Side-chain variants of a nanobody against a YcfA-like protein

The target is a YcfA-like protein, with the sequence: MSKLSICDSKTMIKILMLLGFKELRQKGSHKFFINDKGLTTVIPVHNEDLTRGLIRKILKDINITIDEYEKLKKSI

The starting binder, a nanobody numbered sequentially along its chain, is: EVQLVESGGGLVQPGRSLTLSCAASGFLVRDYINGWYRQAPGKQRELVAAISGSKTVYADSVKGRFTISRDNAKNSIYLQMNSLRPEDTALYYCAAIELGSQKKYWGQGTQVTVSS

Predicted complex (target, then binder):
Amino acid sequence: MSKLSICDSKTMIKILMLLGFKELRQKGSHKFFINDKGLTTVIPVHNEDLTRGLIRKILKDINITIDEYEKLKKSI
Amino acid sequence: EVQLVESGGGLVQPGRSLTLSCAASGFLVRDYINGWYRQAPGKQRELVAAISGSKTVYADSVKGRFTISRDNAKNSIYLQMNSLRPEDTALYYCAAIELGSQKKYWGQGTQVTVSS
Repeated sequence: MSKLSICDSKTMIKILMLLGFKELRQKGSHKFFINDKGLTTVIPVHNEDLTRGLIRKILKDINITIDEYEKLKKSI
Repeated sequence: EVQLVESGGGLVQPGRSLTLSCAASGFLVRDYINGWYRQAPGKQRELVAAISGSKTVYADSVKGRFTISRDNAKNSIYLQMNSLRPEDTALYYCAAIELGSQKKYWGQGTQVTVSS
């Protein structure tokens, strides 16, 4: 069982792009992403790490497991 | 009450064009991400196109043939479908995605059937 590691918004956006997500809108510090299956998620863009709670929400939004996230994170 | 009402579906021959319309009420389309989704029999609902401001996203299968647009003054969303193929046969749904909550609102759908 992989532990959920923390990443910043830039790293999460790279993961989203590897998964085929594209930025559709930015409102304030928040960027909205969608993929070709219509899954959506929101990334706050700051120079800080994302909280574990927010990372869990994002993984649920994009329908990947913690294991898949950890593999993708290592590949970048 | 948030409502989305699709229209413009029908039976058309391959290679022809259709325009789908979606009238929105209870919210301003400019404040949402808007999209068209479709569901063919026995398949999952899939994204066709999405629009927010000047940015658009299209499914690979429809790029170059379909165009999503939005008229903020009429509070309406459109899908221009050109060069229709039998594979485009599906129930087409208008969607609005609330930015903060990410809640999706759906219309009832309009049927598009492409057949000789």

All structures and changes in binding described here are computed predictions, not measurements.

The first trial makes Ala50Gly + Val57Glu in the binder's CDR2, where Ala50 grazes target Leu24 and Ile34, and Val57 rests against target Ile34. Compared with the starting design, the pair produces far looser predicted binding, so the starting design remains the current lead. No reliable bound arrangement emerges. Placing a charge against hydrophobic Ile34 may be costly, but the effects of the two edits cannot be separated.

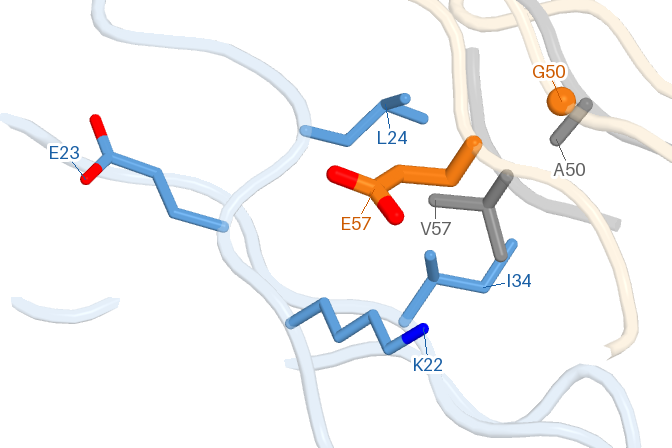
Ala50Gly + Val57Glu near target Lys22, Leu24 and Ile34, with old side chains gray, new ones orange and target residues blue. These views use one predicted model apiece and draw its polar contacts as dashes; some don't hold up in repeat predictions, and the text doesn't count them.

The second trial makes Gly53Asp + Lys104Arg. Binder Gly53, in CDR2, has no persistent target contact, while Lys104, in CDR3, brushes target Gly38 and Thr40. On this prediction, the pair would leave binding about the same, and it is not kept. Asp53 forms a salt bridge with target Arg25, and Arg104 hydrogen-bonds to target Thr40 and the Gly38 backbone. Binder Ile97 meets target Phe32, while binder Ser52 trades its hydrogen bond to Arg25 for one to the target Leu24 backbone. The new polar contacts may only repay the cost of displacing water.

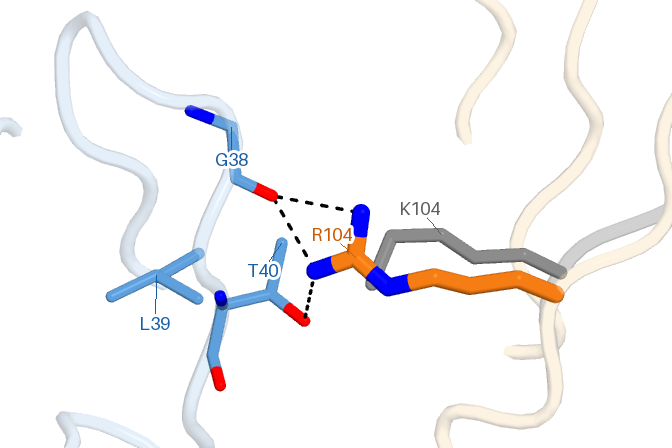
Lys104Arg beside target Gly38, Leu39 and Thr40.

The third trial makes Ile33Trp in CDR1, where the isoleucine lies against target Leu24 and Phe32. For the binder carrying this edit, predicted association is strongly disfavored relative to the current lead. The variant cannot be placed on the target with confidence. The bulky indole probably exceeds the space between these hydrophobic side chains.

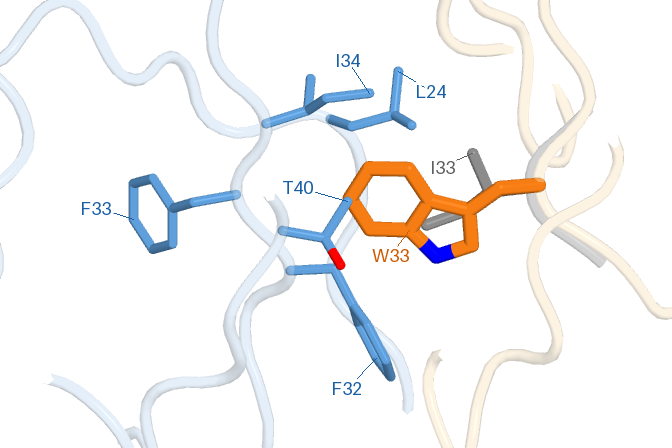
Ile33Trp with target Leu24, Phe32, Ile34 and Thr40.

The fourth trial makes Ser52Tyr in CDR2. The serine sits against target Leu24 and Arg25 and hydrogen-bonds to the latter. Compared with the current lead, the edit produces looser predicted binding. The new contacts are uncertain, but an aromatic ring may be too large for a position so near the target strand.

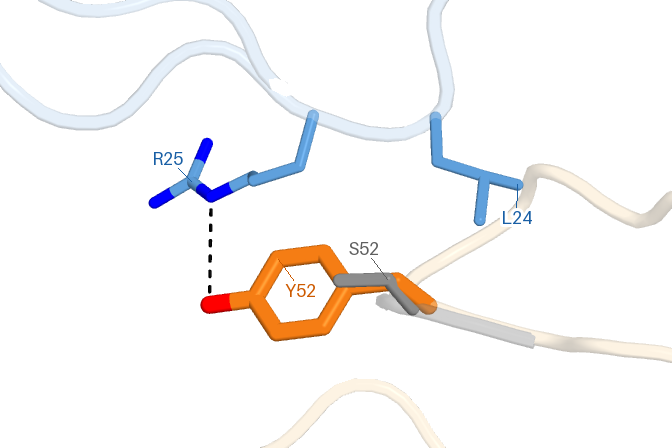
Ser52Tyr beside target Leu24 and Arg25.

The fifth trial makes Lys55Phe, replacing a CDR2 lysine that leans on target Leu24. On this prediction, the edit would make binding weaker. No dependable complex is obtained. Although phenylalanine often pairs well with leucine, this site may be better served by lysine's flexible chain and positive tip, given the nearby target Glu23.

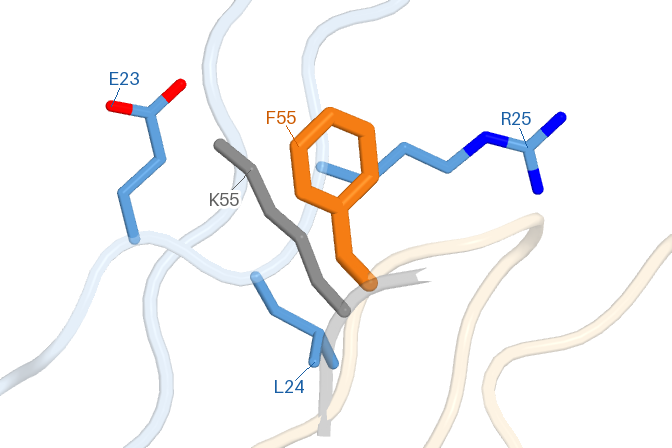
Lys55Phe near target Glu23, Leu24 and Arg25.

The sixth trial makes Arg30Glu in CDR1, where the arginine forms a backbone hydrogen bond with target Arg25. For this binder, predicted association is on par with the current lead, which is retained. Glu30 only skims Arg25. Reversing the charge seems to offer little when the side chain finds no salt bridge.

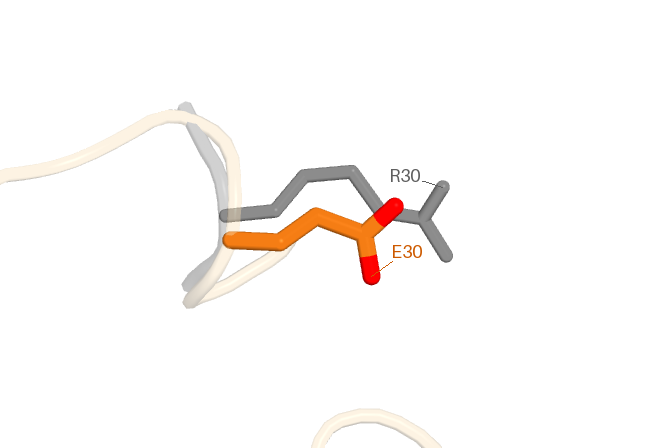
Arg30Glu, with no target residue close enough to be drawn.

The seventh trial makes Ser52Gly + Ile97Val. Binder Ser52 contacts target Leu24 and hydrogen-bonds to Arg25, while Ile97, in CDR3, lightly touches target Thr40. Compared with the current lead, the pair produces tighter predicted binding, and both edits are carried forward. Gly52 makes only glancing contact with Leu24 and Arg25, and Val97 has no steady partner. Binder Tyr32 gains a backbone hydrogen bond to Arg25, although binder Gln102 loses its contacts with target Thr41 and the Thr40 backbone. Removing the serine side chain may let CDR1 settle against the target strand, but this trial isolates neither edit.

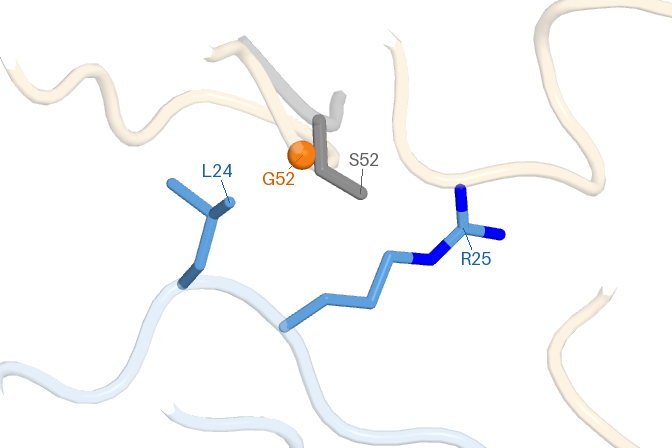
Ser52Gly beside target Leu24 and Arg25.

The eighth trial makes Asp31Tyr in CDR1, where the aspartate grazes target Arg25. On this prediction, the edit would make binding weaker than in the current lead. Tyr31 touches Arg25 just as lightly, so the contacts do not explain the result. Losing a negative charge near target Arg25 and Lys27 is one possible cause.

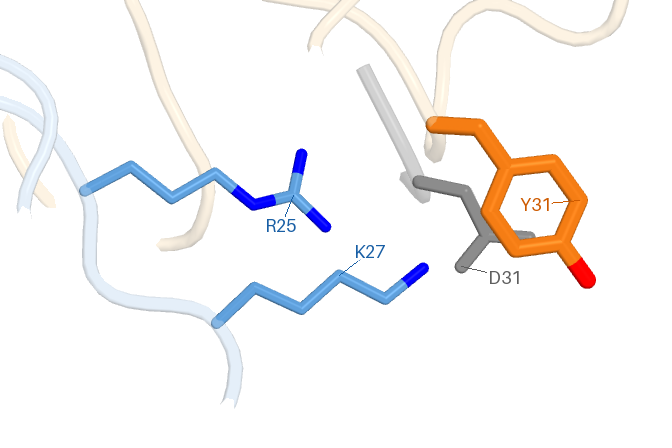
Asp31Tyr near target Arg25 and Lys27.

The ninth trial makes Gly52Trp, at the glycine that brushes target Leu24 and Arg25. For the binder carrying tryptophan here, predicted association is strongly disfavored relative to the current lead. No trustworthy bound structure results. As with tyrosine, a large ring probably holds CDR2 away from the target.

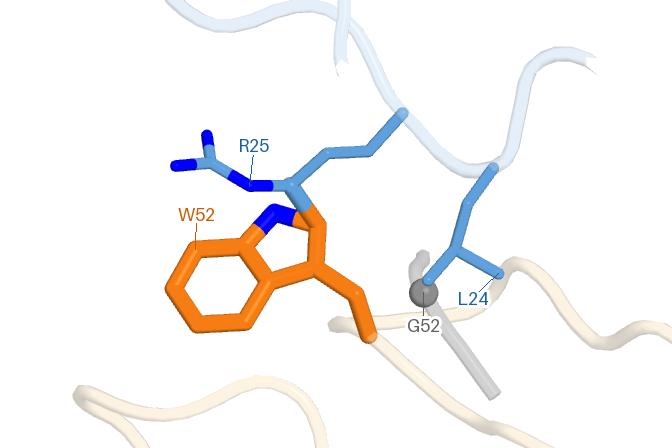
Gly52Trp beside target Leu24 and Arg25.

The tenth trial makes Leu99Phe in CDR3, where the leucine rests on target Arg25 and Phe32. Compared with the current lead, the edit produces tighter predicted binding and is carried forward. Phe99 keeps both partners and extends to target Gln26, Lys27, His30 and Lys31. Elsewhere, binder Ile33 reaches Arg25, binder Val97 meets Phe32, and binder Gln102 recovers its hydrogen bond to the target Thr40 backbone. The broad, flat ring appears to fill a surface that leucine covers only partly. Even a basic patch can accept such a ring, because arginine and lysine carry their charges on long hydrocarbon stems.

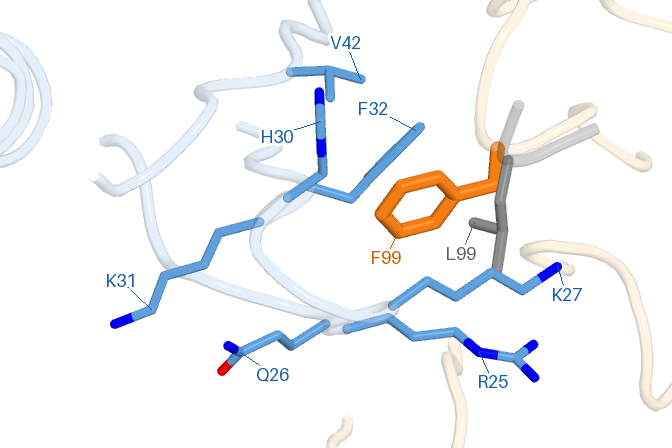
Leu99Phe among target Arg25, Gln26, Lys27, His30, Lys31 and Phe32.

The eleventh trial makes Phe99Tyr, adding a hydroxyl to the ring that contacts target Arg25 to Lys27 and His30 to Phe32. On this prediction, the edit would make binding weaker. Tyr99 hydrogen-bonds to the backbones of Lys27 and His30 and stays against Arg25, Lys27 and Phe32, but loses close packing with Gln26, His30 and Lys31. Satisfying the hydroxyl probably shifts the ring, at a cost the new bonds do not cover.

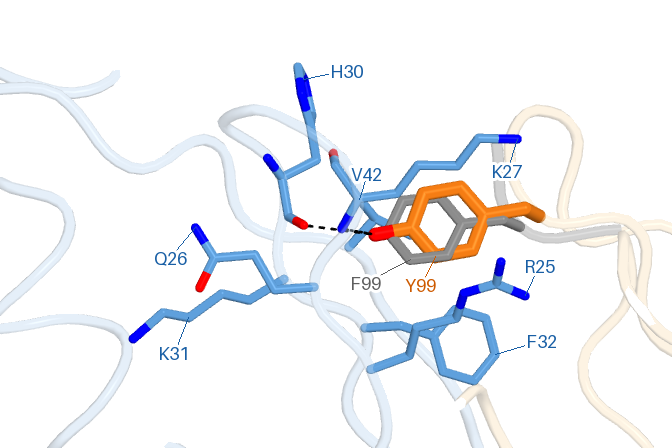
Phe99Tyr with target Arg25 to Lys27 and His30 to Phe32.

The twelfth trial makes Phe99Ser + Gln102His in CDR3. Binder Phe99 occupies the patch just described, while Gln102 hydrogen-bonds to target Thr40, Lys57 and Asp61 and lies along Thr41 and Val42. For this binder, predicted association is strongly disfavored relative to the current lead. Ser99 retains only target Phe32, which binder Val97 no longer reaches. His102 bonds to Thr40 and touches Val42 but loses the helix residues Lys57 and Asp61. Either loss could matter, and a hydrogen bond gained between binder Tyr37 and the target Gly38 backbone evidently does not compensate.

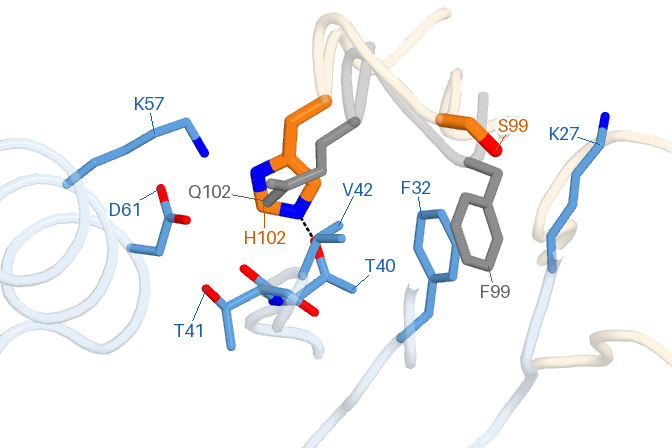
Phe99Ser + Gln102His with target Lys27, Phe32, Thr40, Val42, Lys57 and Asp61.

The thirteenth trial makes Val97Phe + Lys104Tyr. Binder Val97 sits against target Phe32, and Lys104 skims target Gly38 and Thr40. Compared with the current lead, the pair produces looser predicted binding. Phe97 contacts target Val42 as well as Phe32, while Tyr104 only grazes Phe32 and Thr40. Binder Lys55 loses a salt bridge to target Glu23, and binder Tyr37 and Phe99 lose packing against target Gly38 and Gln26, respectively. The added bulk may shift the whole binder, though neither edit can be singled out.

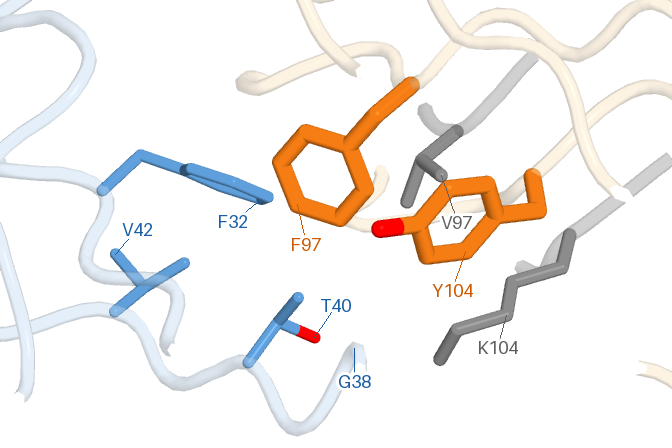
Val97Phe + Lys104Tyr near target Phe32, Gly38, Thr40 and Val42.

The fourteenth trial makes Gly52Ile, where the binder's glycine lightly touches target Leu24 and Arg25. On this prediction, the edit would make binding much weaker. The bound arrangement is unresolved. Isoleucine branches next to the backbone and probably crowds the site, however well its chemistry might match Leu24.

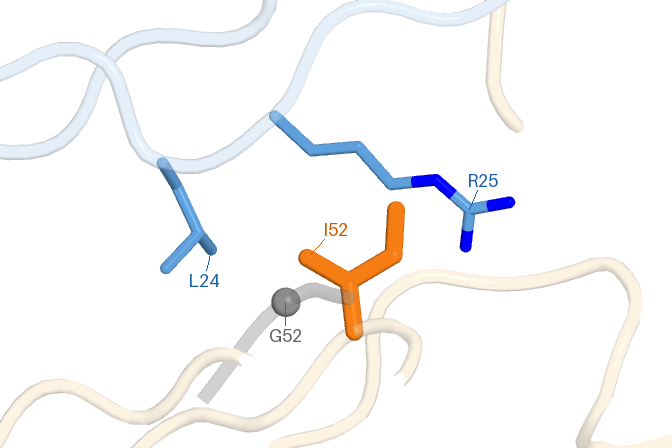
Gly52Ile beside target Leu24 and Arg25.

The fifteenth trial makes Ile33Leu, at a residue now nestled against target Leu24, Arg25 and Phe32. For the binder carrying leucine here, predicted association is strongly disfavored relative to the current lead. Leu33 keeps the same partners, but binder Val97 loses Phe32 and binder Phe99 loses target Gln26 and His30. Since the two side chains are isomers, isoleucine's particular branching may help to seat the neighboring CDR3 residues.

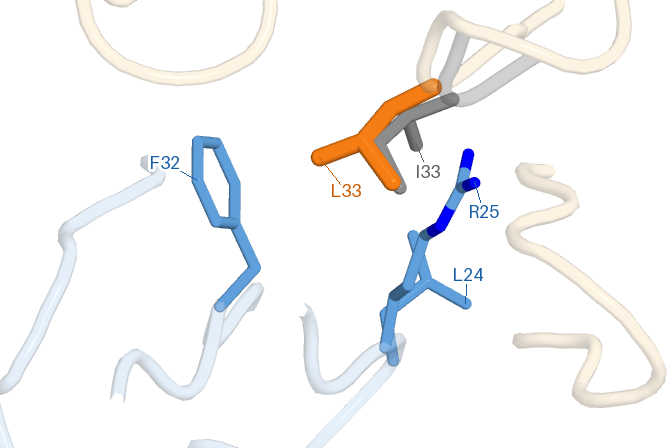
Ile33Leu with target Leu24, Arg25 and Phe32.

The sixteenth trial makes Gly52Ser + Gly100Met. Binder Gly52 brushes target Leu24 and Arg25, and Gly100, in CDR3, has no lasting target contact. Compared with the current lead, the pair produces roughly equivalent predicted binding and is not kept. Ser52 presses against Leu24 and Arg25, and Met100 reaches target His30. Binder Arg30 and Tyr32 lose their backbone hydrogen bonds to Arg25, which also no longer lies near the like charge of binder Arg70. Gains and losses may be cancelling.

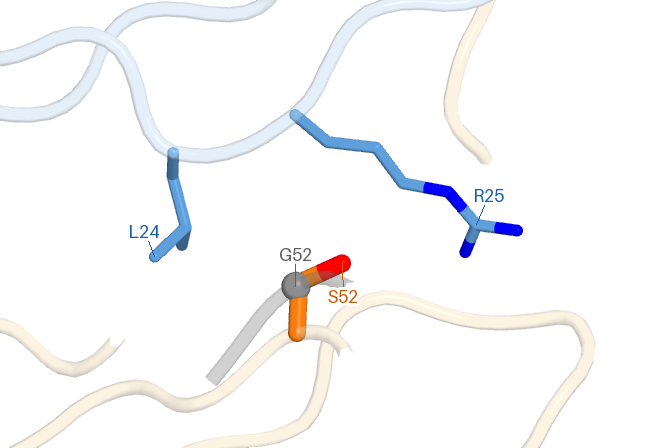
Gly52Ser beside target Leu24 and Arg25.

The seventeenth trial makes Gly100Met alone, at the same CDR3 glycine without a steady partner. On this prediction, the edit would make binding stronger, and the variant becomes the current lead. Met100 lies against target His30, while binder Tyr37 loses its packing with target Gly38. The flexible, nonpolar side chain probably adds useful contact with the histidine ring. Comparison with the preceding trial suggests that serine at binder position 52 offsets this benefit.

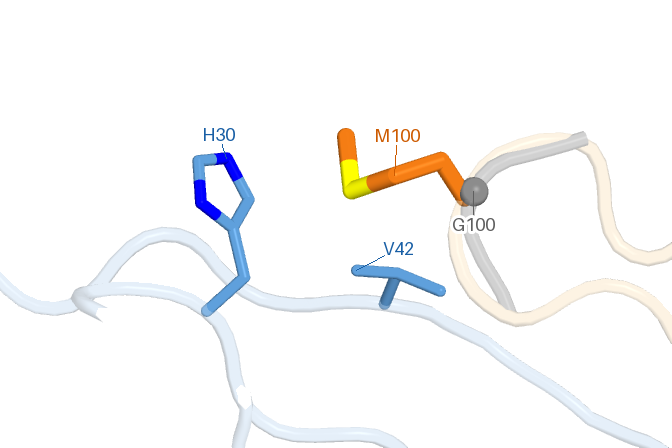
Gly100Met near target His30 and Val42.

The eighteenth trial makes Arg30Glu + Gly52Asp. Binder Arg30 has a backbone hydrogen bond to target Arg25, and Gly52 grazes target Leu24 and Arg25. For this binder, predicted association is strongly disfavored relative to the current lead. Glu30 hardly contacts Arg25, whereas Asp52 forms a salt bridge with it and meets Leu24. Binder Tyr37 and Gln102 gain contacts, but binder Asp31 and Tyr32 lose backbone hydrogen bonds to target Lys27 and Arg25, and binder Lys55 loses its salt bridge to target Glu23. Arg30Glu is about neutral in the starting design, so crowding by Asp52 is the likelier cause, though it is not tested alone.

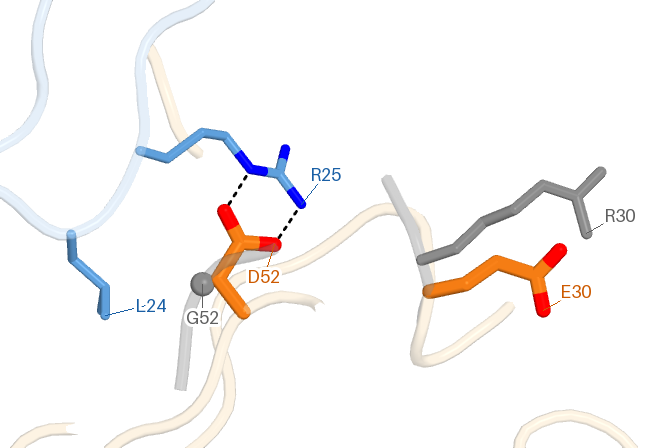
Arg30Glu + Gly52Asp with target Leu24 and Arg25.

The nineteenth trial makes Ile33Tyr + Gln102Met. Binder Ile33 contacts target Leu24, Arg25 and Phe32, while Gln102 hydrogen-bonds to target Thr40, Lys57 and Asp61. Compared with the current lead, the pair produces far looser predicted binding. No convincing complex is obtained. Tyrosine may overfill its site, and methionine cannot reproduce the hydrogen bonds of glutamine's amide, but their separate contributions are unknown.

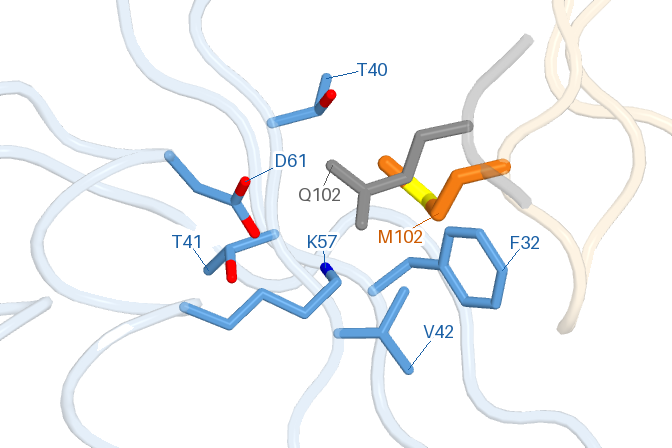
Gln102Met near target Thr40, Thr41, Val42, Lys57 and Asp61.

The best design overall comes from the seventeenth trial and carries Ser52Gly + Ile97Val + Leu99Phe + Gly100Met. Its interface is modelled with confidence, and its predicted binding is far better than that of the starting design.

Its sequence is: EVQLVESGGGLVQPGRSLTLSCAASGFLVRDYINGWYRQAPGKQRELVAAIGGSKTVYADSVKGRFTISRDNAKNSIYLQMNSLRPEDTALYYCAAVEFMSQKKYWGQGTQVTVSS

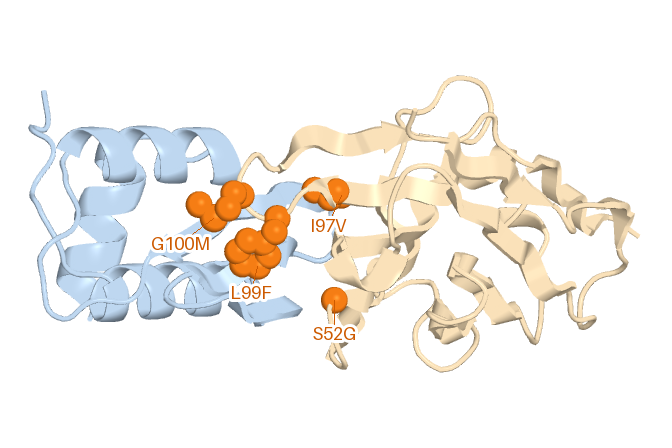
The whole final complex, with the target pale blue, the binder pale orange and side chains that differ from the start as orange spheres.

The predictions favor a binder that fits closely against the target strands bearing Leu24, Arg25 and Phe32. On the binder, this means isoleucine at position 33, phenylalanine at 99 and methionine at 100 to reach target His30. Glycine is preferred at 52, probably because it lets the CDR1 backbone hydrogen-bond to the target. Binder Lys55 contributes a salt bridge to target Glu23. Binder Gln102 links target Thr40 to Lys57 and Asp61, and the binder's valines at 57 and 97 supply compact hydrophobic contacts, although the evidence for these three positions comes only from paired edits.

The predictions disfavor bulky, branched or acidic residues at binder position 52, aromatic rings or even leucine at 33, tyrosine at 31 or 99, and phenylalanine at 55. They give little reason to add a salt bridge or hydrogen bond at the expense of existing packing or backbone contacts. What they favor is added nonpolar surface at 99 and 100, with the close approach of CDR1 and CDR2 left undisturbed.